# Fitting an antibody to a charged and greasy site on a DUF4351 protein

How do you grip a surface that is oily and charged at once? That was the problem posed by this site on a DUF4351 domain-containing protein from Nonomuraea. Its helices and loops set hydrophobic side chains, which prefer burial, beside arginines and glutamates, which are costly to bury without a partner.

Here is the target: MATETYLYQSEYARSLIAKGEVRGEAESVLKLLSMRGIPVSDDARERVLSCGDVATLDAWLQRAIVVESAEELFA

And here is the starting antibody Fv: VH: EVQLLESGGDLIQPGGSLRLSCAASGVTISKNQMSWVRQAPGKGLEWVSIILAMGMTFYADSVKGRFTISRDNSKNTLYLQMHSLRAEDTAVYYCARFTDRKDGTVWGKGTTVTVSS VL: DIVMTQSPSFLSASVGDRVTITCRASQGISRTLAWYQQKPGKAPKLLIQAASTLRSGVPSRFSGSGSGTEFTLTISSLQPEDFATYYCQQGLVLPFTFGQGTKVEIK

The two are predicted to dock like this:
Amino acid sequence: MATETYLYQSEYARSLIAKGEVRGEAESVLKLLSMRGIPVSDDARERVLSCGDVATLDAWLQRAIVVESAEELFA
Amino acid sequence: EVQLLESGGDLIQPGGSLRLSCAASGVTISKNQMSWVRQAPGKGLEWVSIILAMGMTFYADSVKGRFTISRDNSKNTLYLQMHSLRAEDTAVYYCARFTDRKDGTVWGKGTTVTVSS
Amino acid sequence: DIVMTQSPSFLSASVGDRVTITCRASQGISRTLAWYQQKPGKAPKLLIQAASTLRSGVPSRFSGSGSGTEFTLTISSLQPEDFATYYCQQGLVLPFTFGQGTKVEIK
């Protein structure tokens, strides 16, 4: 009983941390494009912010270093 | 028409320093991502460094801490300052404007750096 | 780093031959691939960008195809001026990386 409750609470806590890390990384992609002066459309912003996959966001962050438009991020 | 012309290549001893220049016409250095790429004798192409239009710089691991990319916007000129040169730095050095835009990637003519004792 | 591997490294061909060069990326690069031609003592020259888009002024006998990890440069009928070394390059992420090159010689 207590062991299962503790494990459930731990999984819930890790889920919240993961959601925060995904959101933070998505915001970092947008921040980098903004710092570079690259315009980001509402559609592109929504696409980045709604992405739930860390691997995709990692790739987009690396891509955001060299793209010359926001559309190139998704190519 | 875009033209890139490198200069400053020389024969130099290991541990020495050298500054390469790339004079540009038909492209504004400060508005573009500009790179240095090198090619050792008989070998392939190796990207060395980039300066972004807004001024951020990045380096290949092989040159990090020894090479500095910079530019003089008033002269429309790109630079590569090289320190602590090694035999493996021997190459033809090209400046290049890499782009996915339709005007396409442009390369300079190259300047030769030889590091030998 | 994304490793770019060309095949073959060396190719002997006759004028008029159809030549095919393959480039493989160690991970997906979508269509962010360029092909260059380099002659001895000269800078690389852009032939194809975005995997298949022919650069203005490049003869139509050159074509490119592929996406993801596998790419092909084809010369439909080799001409004397086509004997050179060919490189593929990924432009997706830093460091930009090049294939080891394919030298095409006359035989």

The structures and binding outcomes you will hear about were all estimated by computation, and none was measured. Each trial was compared with its parent, the best design up to that point. I label antibody residues heavy or light, numbered sequentially along each chain; any other residue is the target's.

## 1. Light F96V

We began in CDR-L3, where light Phe96 packed against the target's Val66. The calculation strongly disfavored F96V, and the variant had no reliable placement on the target. Valine probably could not fill the space that the aromatic ring had occupied.

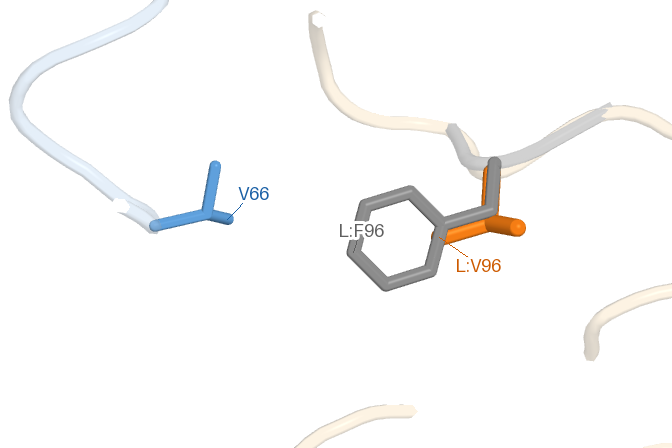
Light F96V is overlaid on the parent's pose near Val66, with the old side chain gray, the new orange and the target blue. Only one of the repeated predictions is pictured each time, with dashes for its possible hydrogen bonds; the discussion ignores those that don't recur across predictions.

## 2. Heavy L52K/M54T and light L92G

Heavy Leu52 and Met54, in CDR-H2, rested against Arg36, while light Leu92 lay against Arg63 and hydrogen-bonded to it through the backbone. Swapping all three was heavily disfavored, leaving no dependable pose. Lysine may have repelled Arg36, and the smaller residues offered less packing surface, but the effects could not be separated.

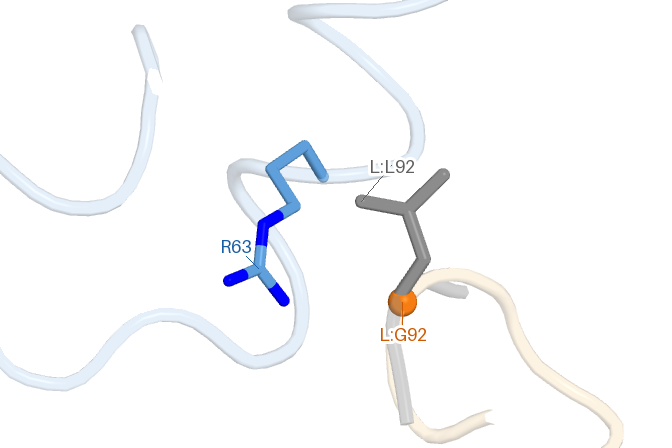
Light L92G is laid onto the parent's pose beside target Arg63.

## 3. Heavy D100L and light S30T/G91V

In CDR-H3, heavy Asp100 formed a salt bridge with Arg63 but sat near the like-charged Glu72. Light Ser30 hydrogen-bonded to the backbone of Ala75, and the backbone of light Gly91 to Arg63. This combination was disfavored. The docking became uncertain, so lost charge pairing and crowding were only possible explanations.

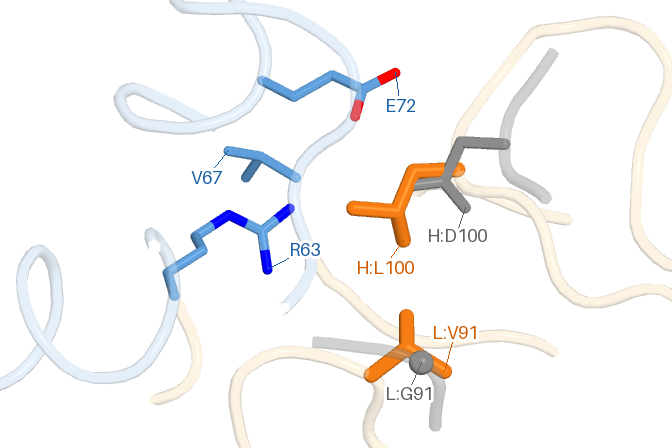
Heavy D100L and light G91V are shown with target Arg63, Val67 and Glu72.

## 4. Heavy Q33K/M54Q

Heavy Gln33, in CDR-H1, hydrogen-bonded to Arg36 and the Val66 backbone and also packed against Val66. Heavy Met54 leaned on Arg36. The calculation favored this pair, which became the parent.

Heavy Lys33 kept the hold on Val66 and added a salt bridge to Glu68. Heavy Gln54 still touched Arg36 and now hydrogen-bonded to its backbone, while heavy Leu52 picked up Ile65. These gains apparently outweighed the loss of polar links from heavy Asp100 and light Gly91 to Arg63, though neither swap was tested alone.

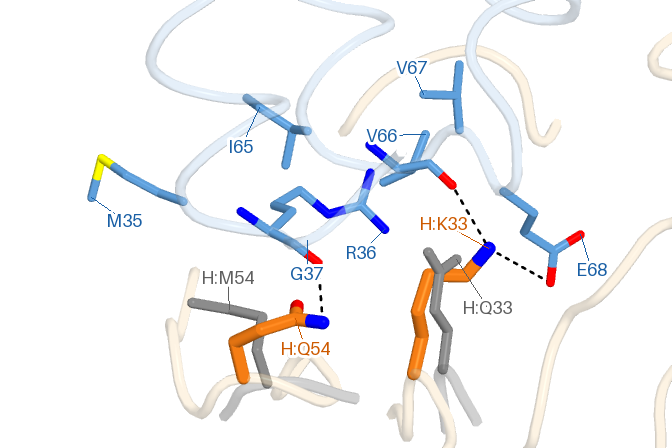
Heavy Q33K/M54Q is shown among target residues including Arg36, Val66 and Glu68.

## 5. Heavy M56I and light L92I/V93T

Heavy Met56 reached Leu32 and Arg36, light Leu92 met Arg63, and light Val93 lay across Gln62 and Arg63. The three swaps together were disfavored.

Light Ile92 retained Arg63, but heavy Ile56 lost steady contact, light Thr93 merely grazed the target, and heavy Leu52 left Ile65. Methionine's reach and valine's nonpolar surface may both have been missed.

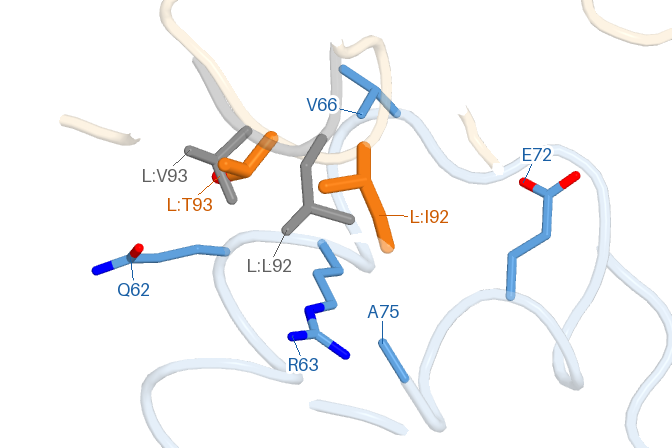
Light L92I/V93T appears with target Gln62, Arg63 and their neighbors.

## 6. Light T32I

Light Thr32, in CDR-L1, had no steady contact with the target. T32I was favored by the calculation and carried forward.

Light Ile32 packed against Glu72. Remember that glutamate has a hydrocarbon stem, which the larger, nonpolar side chain could plausibly cover. This lone swap prevailed even though heavy Arg101 lost its packing on Glu68 and heavy Asp100 again sat near Glu72.

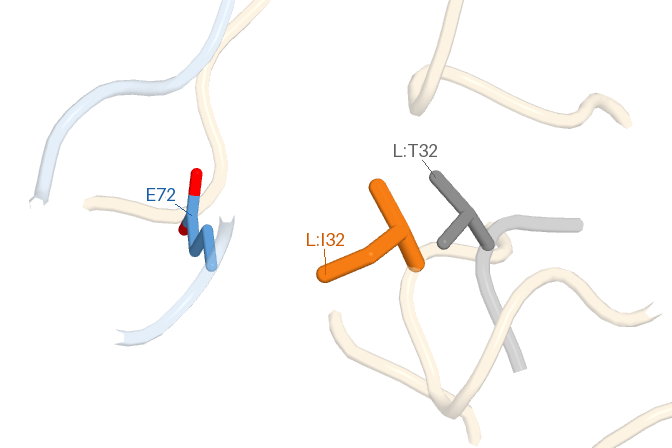
Light T32I is shown beside target Glu72.

## 7. Heavy D100L and light I32V

Heavy Asp100 now hydrogen-bonded to Glu68 through its backbone, and light Ile32 touched Glu72. Exchanging them for leucine and valine was strongly disfavored.

Heavy Leu100 kept the backbone bond and added packing on Glu68, but light Val32 lost steady contact. Valine, like threonine, was perhaps too short, although placing leucine against a charged group may also have carried a cost.

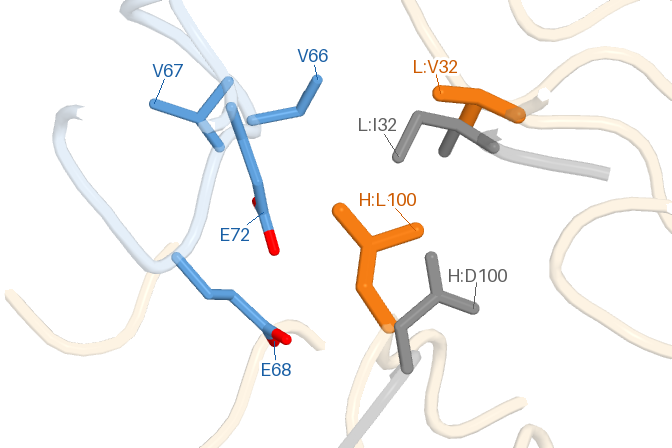
Heavy D100L and light I32V are shown with target Val66, Val67, Glu68 and Glu72.

## 8. Heavy F58A/F98Y and light L92F

Heavy Phe58 packed against Ile65, heavy Phe98 only brushed Glu68, and light Leu92 rested on Arg63. The calculation disfavored this set by a wide margin.

The pose shifted. Light Phe92 engaged Ala59 and Arg63, but heavy Ala58 and Tyr98 made no steady contact. Heavy Lys33 lost its salt bridge, and heavy Met56 left Leu32. New light-chain contacts seemingly could not repay the heavy chain's losses.

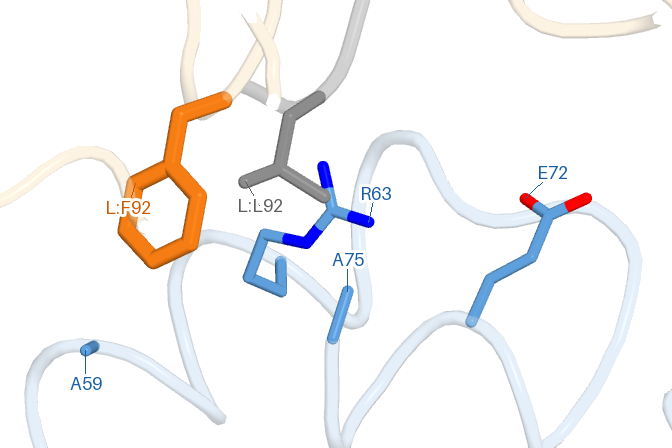
Light L92F is shown with target Ala59, Arg63, Glu72 and Ala75.

## 9. Light V93G

Light Val93 covered Gln62 and Arg63. On its own, V93G was strongly disfavored.

Light Gly93 scarcely reached either, although light Leu92 gained contact with Ala75. Removing the side chain probably cost useful packing and may have loosened CDR-L3, since glycine allows more backbone freedom.

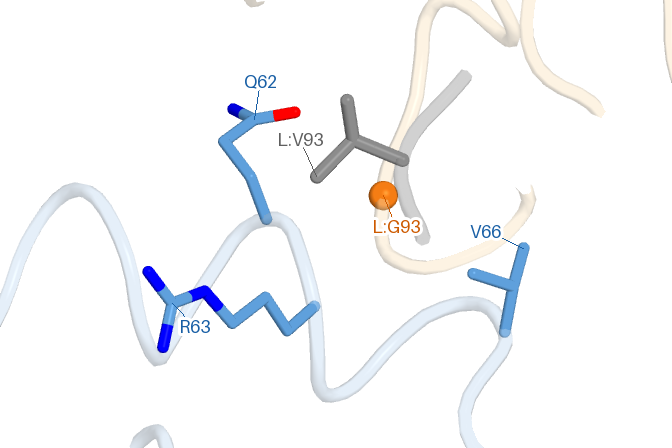
Light V93G is shown near target Gln62, Arg63 and Val66.

## 10. Heavy D100E and light L92Q/F96W

Here we revisited heavy Asp100, bonded to Glu68, light Leu92, on Arg63, and light Phe96, on Val66. The result was disfavored by the calculation.

In a shifted pose, heavy Glu100 formed a salt bridge with Arg63, and light Gln92 hydrogen-bonded to Gln62 and the Ala59 backbone. Yet light Trp96 had no steady contact, heavy Lys33 lost its bridge to Glu68, and heavy Leu52 left Ile65. Tryptophan may have been too bulky for a space where valine had seemed too small.

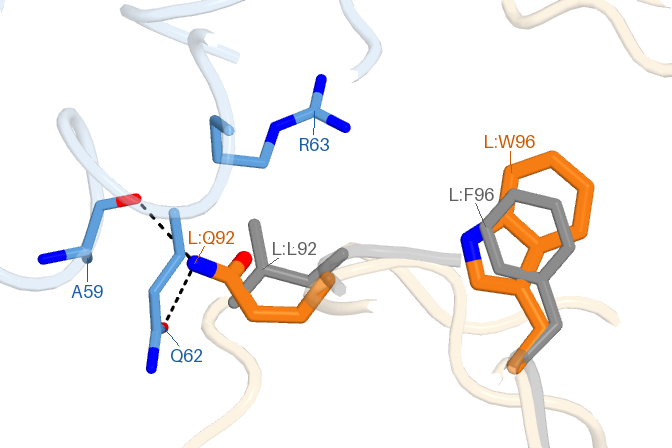
Light L92Q/F96W is shown near target Ala59, Gln62 and Arg63, with the parent laid onto the new pose.

## 11. Light L92V/V93I

Light Leu92 packed against Arg63, and light Val93 against both Gln62 and Arg63. These conservative swaps were disfavored.

Both replacements kept those partners, though heavy Leu52 lost Ile65. The local contacts did not explain the result; exact side-chain shape may have mattered.

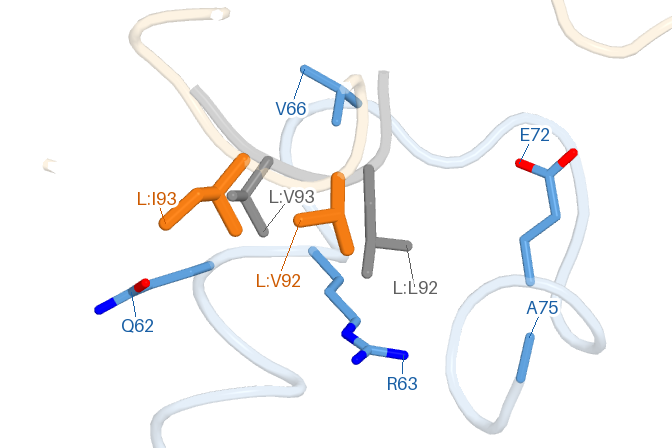
Light L92V/V93I appears with target Gln62, Arg63 and surrounding residues.

## 12. Heavy T28I

Heavy Thr28, in CDR-H1, made no consistent target contact. The calculation was essentially indifferent to T28I, so the parent stayed. Heavy Ile28 found no partner either, and its added hydrophobic surface presumably had nothing to cover.

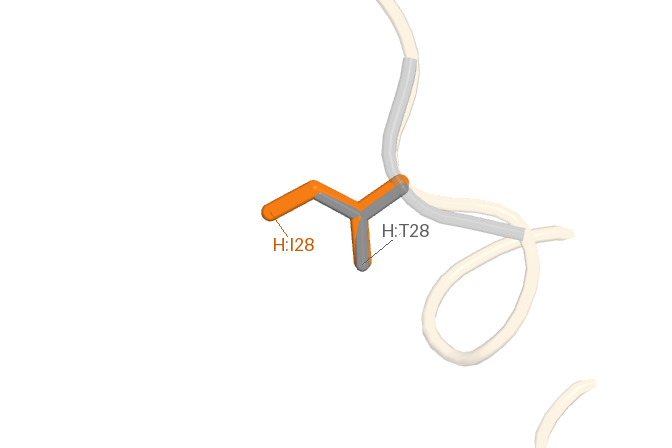
Heavy T28I is shown with the parent laid onto the new pose and no target residue close enough to draw.

## 13. Heavy D100Y and light G91F

Heavy Asp100 had its backbone bond to Glu68, while light Gly91 just skimmed Val66. Installing aromatic rings at both positions was sharply disfavored.

Heavy Tyr100 packed against Arg63, Val66 and Val67, while light Phe91 found no steady partner. Heavy Arg101 lost its salt bridge to Glu68, light Ile32 left Glu72, and light Leu94 left Ile65. The added bulk may have displaced these neighbors.

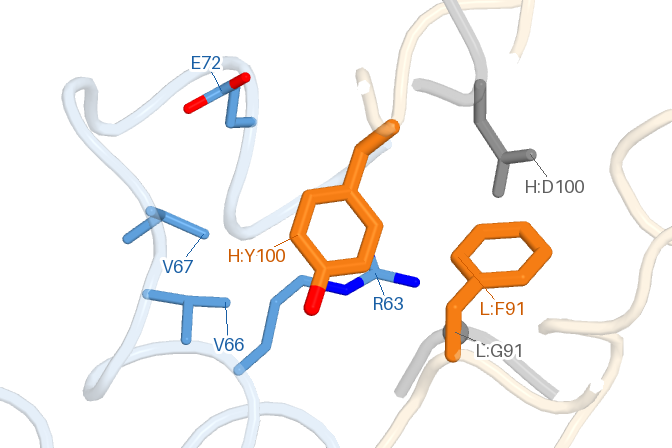
Heavy D100Y and light G91F are shown with target Arg63, Val66, Val67 and Glu72, the parent laid onto the new pose.

## 14. Heavy Q54Y/T99Q and light L94Y

Heavy Gln54 lay against Arg36, heavy Thr99 hydrogen-bonded to Glu68, and light Leu94 covered Ile65 and Val66. Enlarging all three was strongly disfavored, and no trustworthy pose emerged. Crowding was a reasonable guess, but no single swap could be blamed.

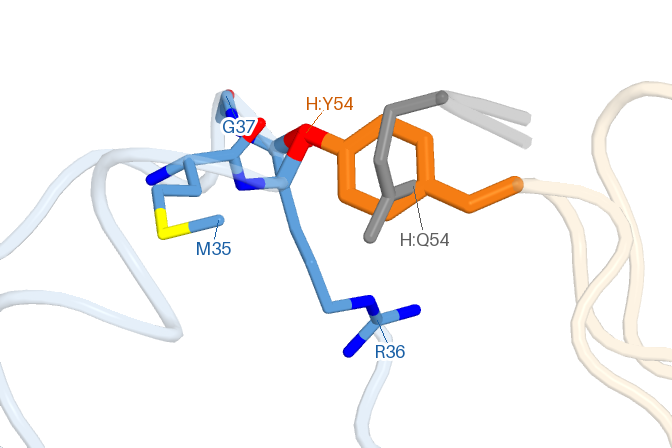
Heavy Q54Y is shown near target Met35, Arg36 and Gly37.

## 15. Heavy F58L/T99A/D100E

Heavy Phe58 sat on Ile65, while heavy Thr99 and the backbone of heavy Asp100 hydrogen-bonded to Glu68. The calculation heavily disfavored this trio.

Heavy Leu58 kept Ile65 and heavy Glu100 kept the backbone bond, but heavy Ala99, lacking a hydroxyl, hardly touched Glu68. Heavy Met56 and light Leu94 also lost packing, on Leu32 and Ile65 respectively. The missing hydrogen bond and a looser fit probably both contributed.

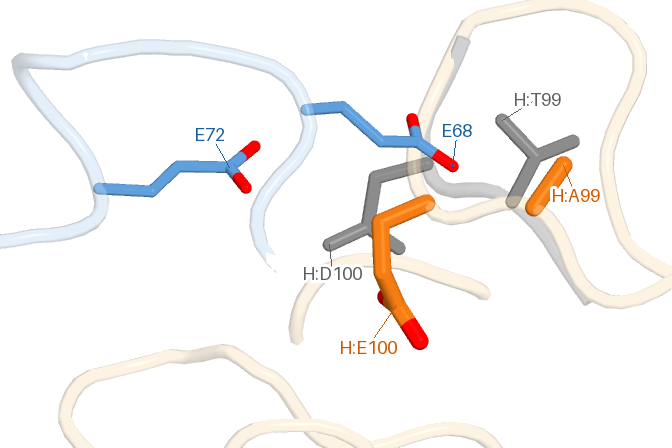
Heavy T99A/D100E is shown with target Glu68 and Glu72.

## 16. Light R55K

Light Arg55, in CDR-L2, had no steady partner on the target. R55K was neither favored nor disfavored, and the parent was retained. Light Lys55 also stayed clear of the target, so keeping the same charge there understandably changed little.

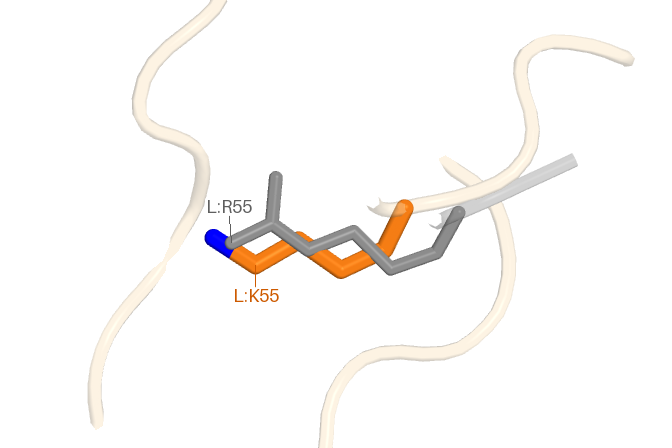
Light R55K is shown with no target residue near enough to draw.

## 17. Heavy D103G and light R55K/G91R

Heavy Asp103 and light Arg55 lacked steady target contacts, and light Gly91 only grazed Val66. This combination was favored by the calculation and kept.

None of the new residues gained a firm contact. Heavy Arg101 traded its salt bridge with Glu68 for packing and a hydrogen bond to that residue's backbone, and heavy Asp100 sat near Glu68's like charge. The contacts offered no clear explanation. Since light R55K alone had been neutral, the other swaps probably mattered, perhaps by reshaping the loops or making the antibody more positive near Glu68 and Glu72.

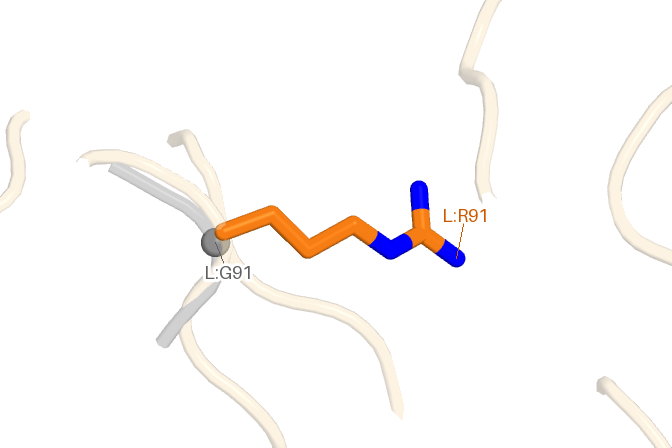
Light G91R is shown with no target residue within drawing range.

## What this target asked of a binder

The best design carried heavy Q33K/M54Q/D103G and light T32I/R55K/G91R. The calculation favored it strongly over the start, and its predicted interface was confident.

Here is its sequence: VH: EVQLLESGGDLIQPGGSLRLSCAASGVTISKNKMSWVRQAPGKGLEWVSIILAQGMTFYADSVKGRFTISRDNSKNTLYLQMHSLRAEDTAVYYCARFTDRKGGTVWGKGTTVTVSS VL: DIVMTQSPSFLSASVGDRVTITCRASQGISRILAWYQQKPGKAPKLLIQAASTLKSGVPSRFSGSGSGTEFTLTISSLQPEDFATYYCQQRLVLPFTFGQGTKVEIK

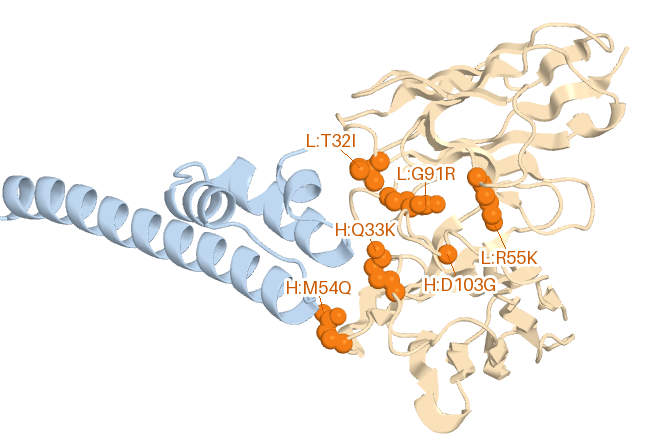
The final complex is shown with the target pale blue, the antibody pale orange and the changed side chains as orange spheres.

So what should you take away? The predictions favored a fitted hydrophobic core: light Leu94 and Phe96 on Val66, heavy Leu52 and Phe58 on Ile65, and the long heavy Met56 on Leu32. They also favored nonpolar side chains against polar residues, with light Leu92 and Val93 along Arg63 and Gln62, and light Ile32 on Glu72. Around Glu68, they favored a positive charge and hydrogen bonds, supplied by heavy Lys33, Thr99 and the loop carrying heavy Asp100 and Arg101.

The clearest things to avoid were shrinking light Phe96 or Val93, each strongly disfavored alone. Combinations that added large aromatics also fared poorly, as did every variant replacing heavy Asp100 or light Leu92, although those positions were never tested singly. Across these predictions, new contacts paid off best when the grip on Ile65, Val66 and Glu68 survived.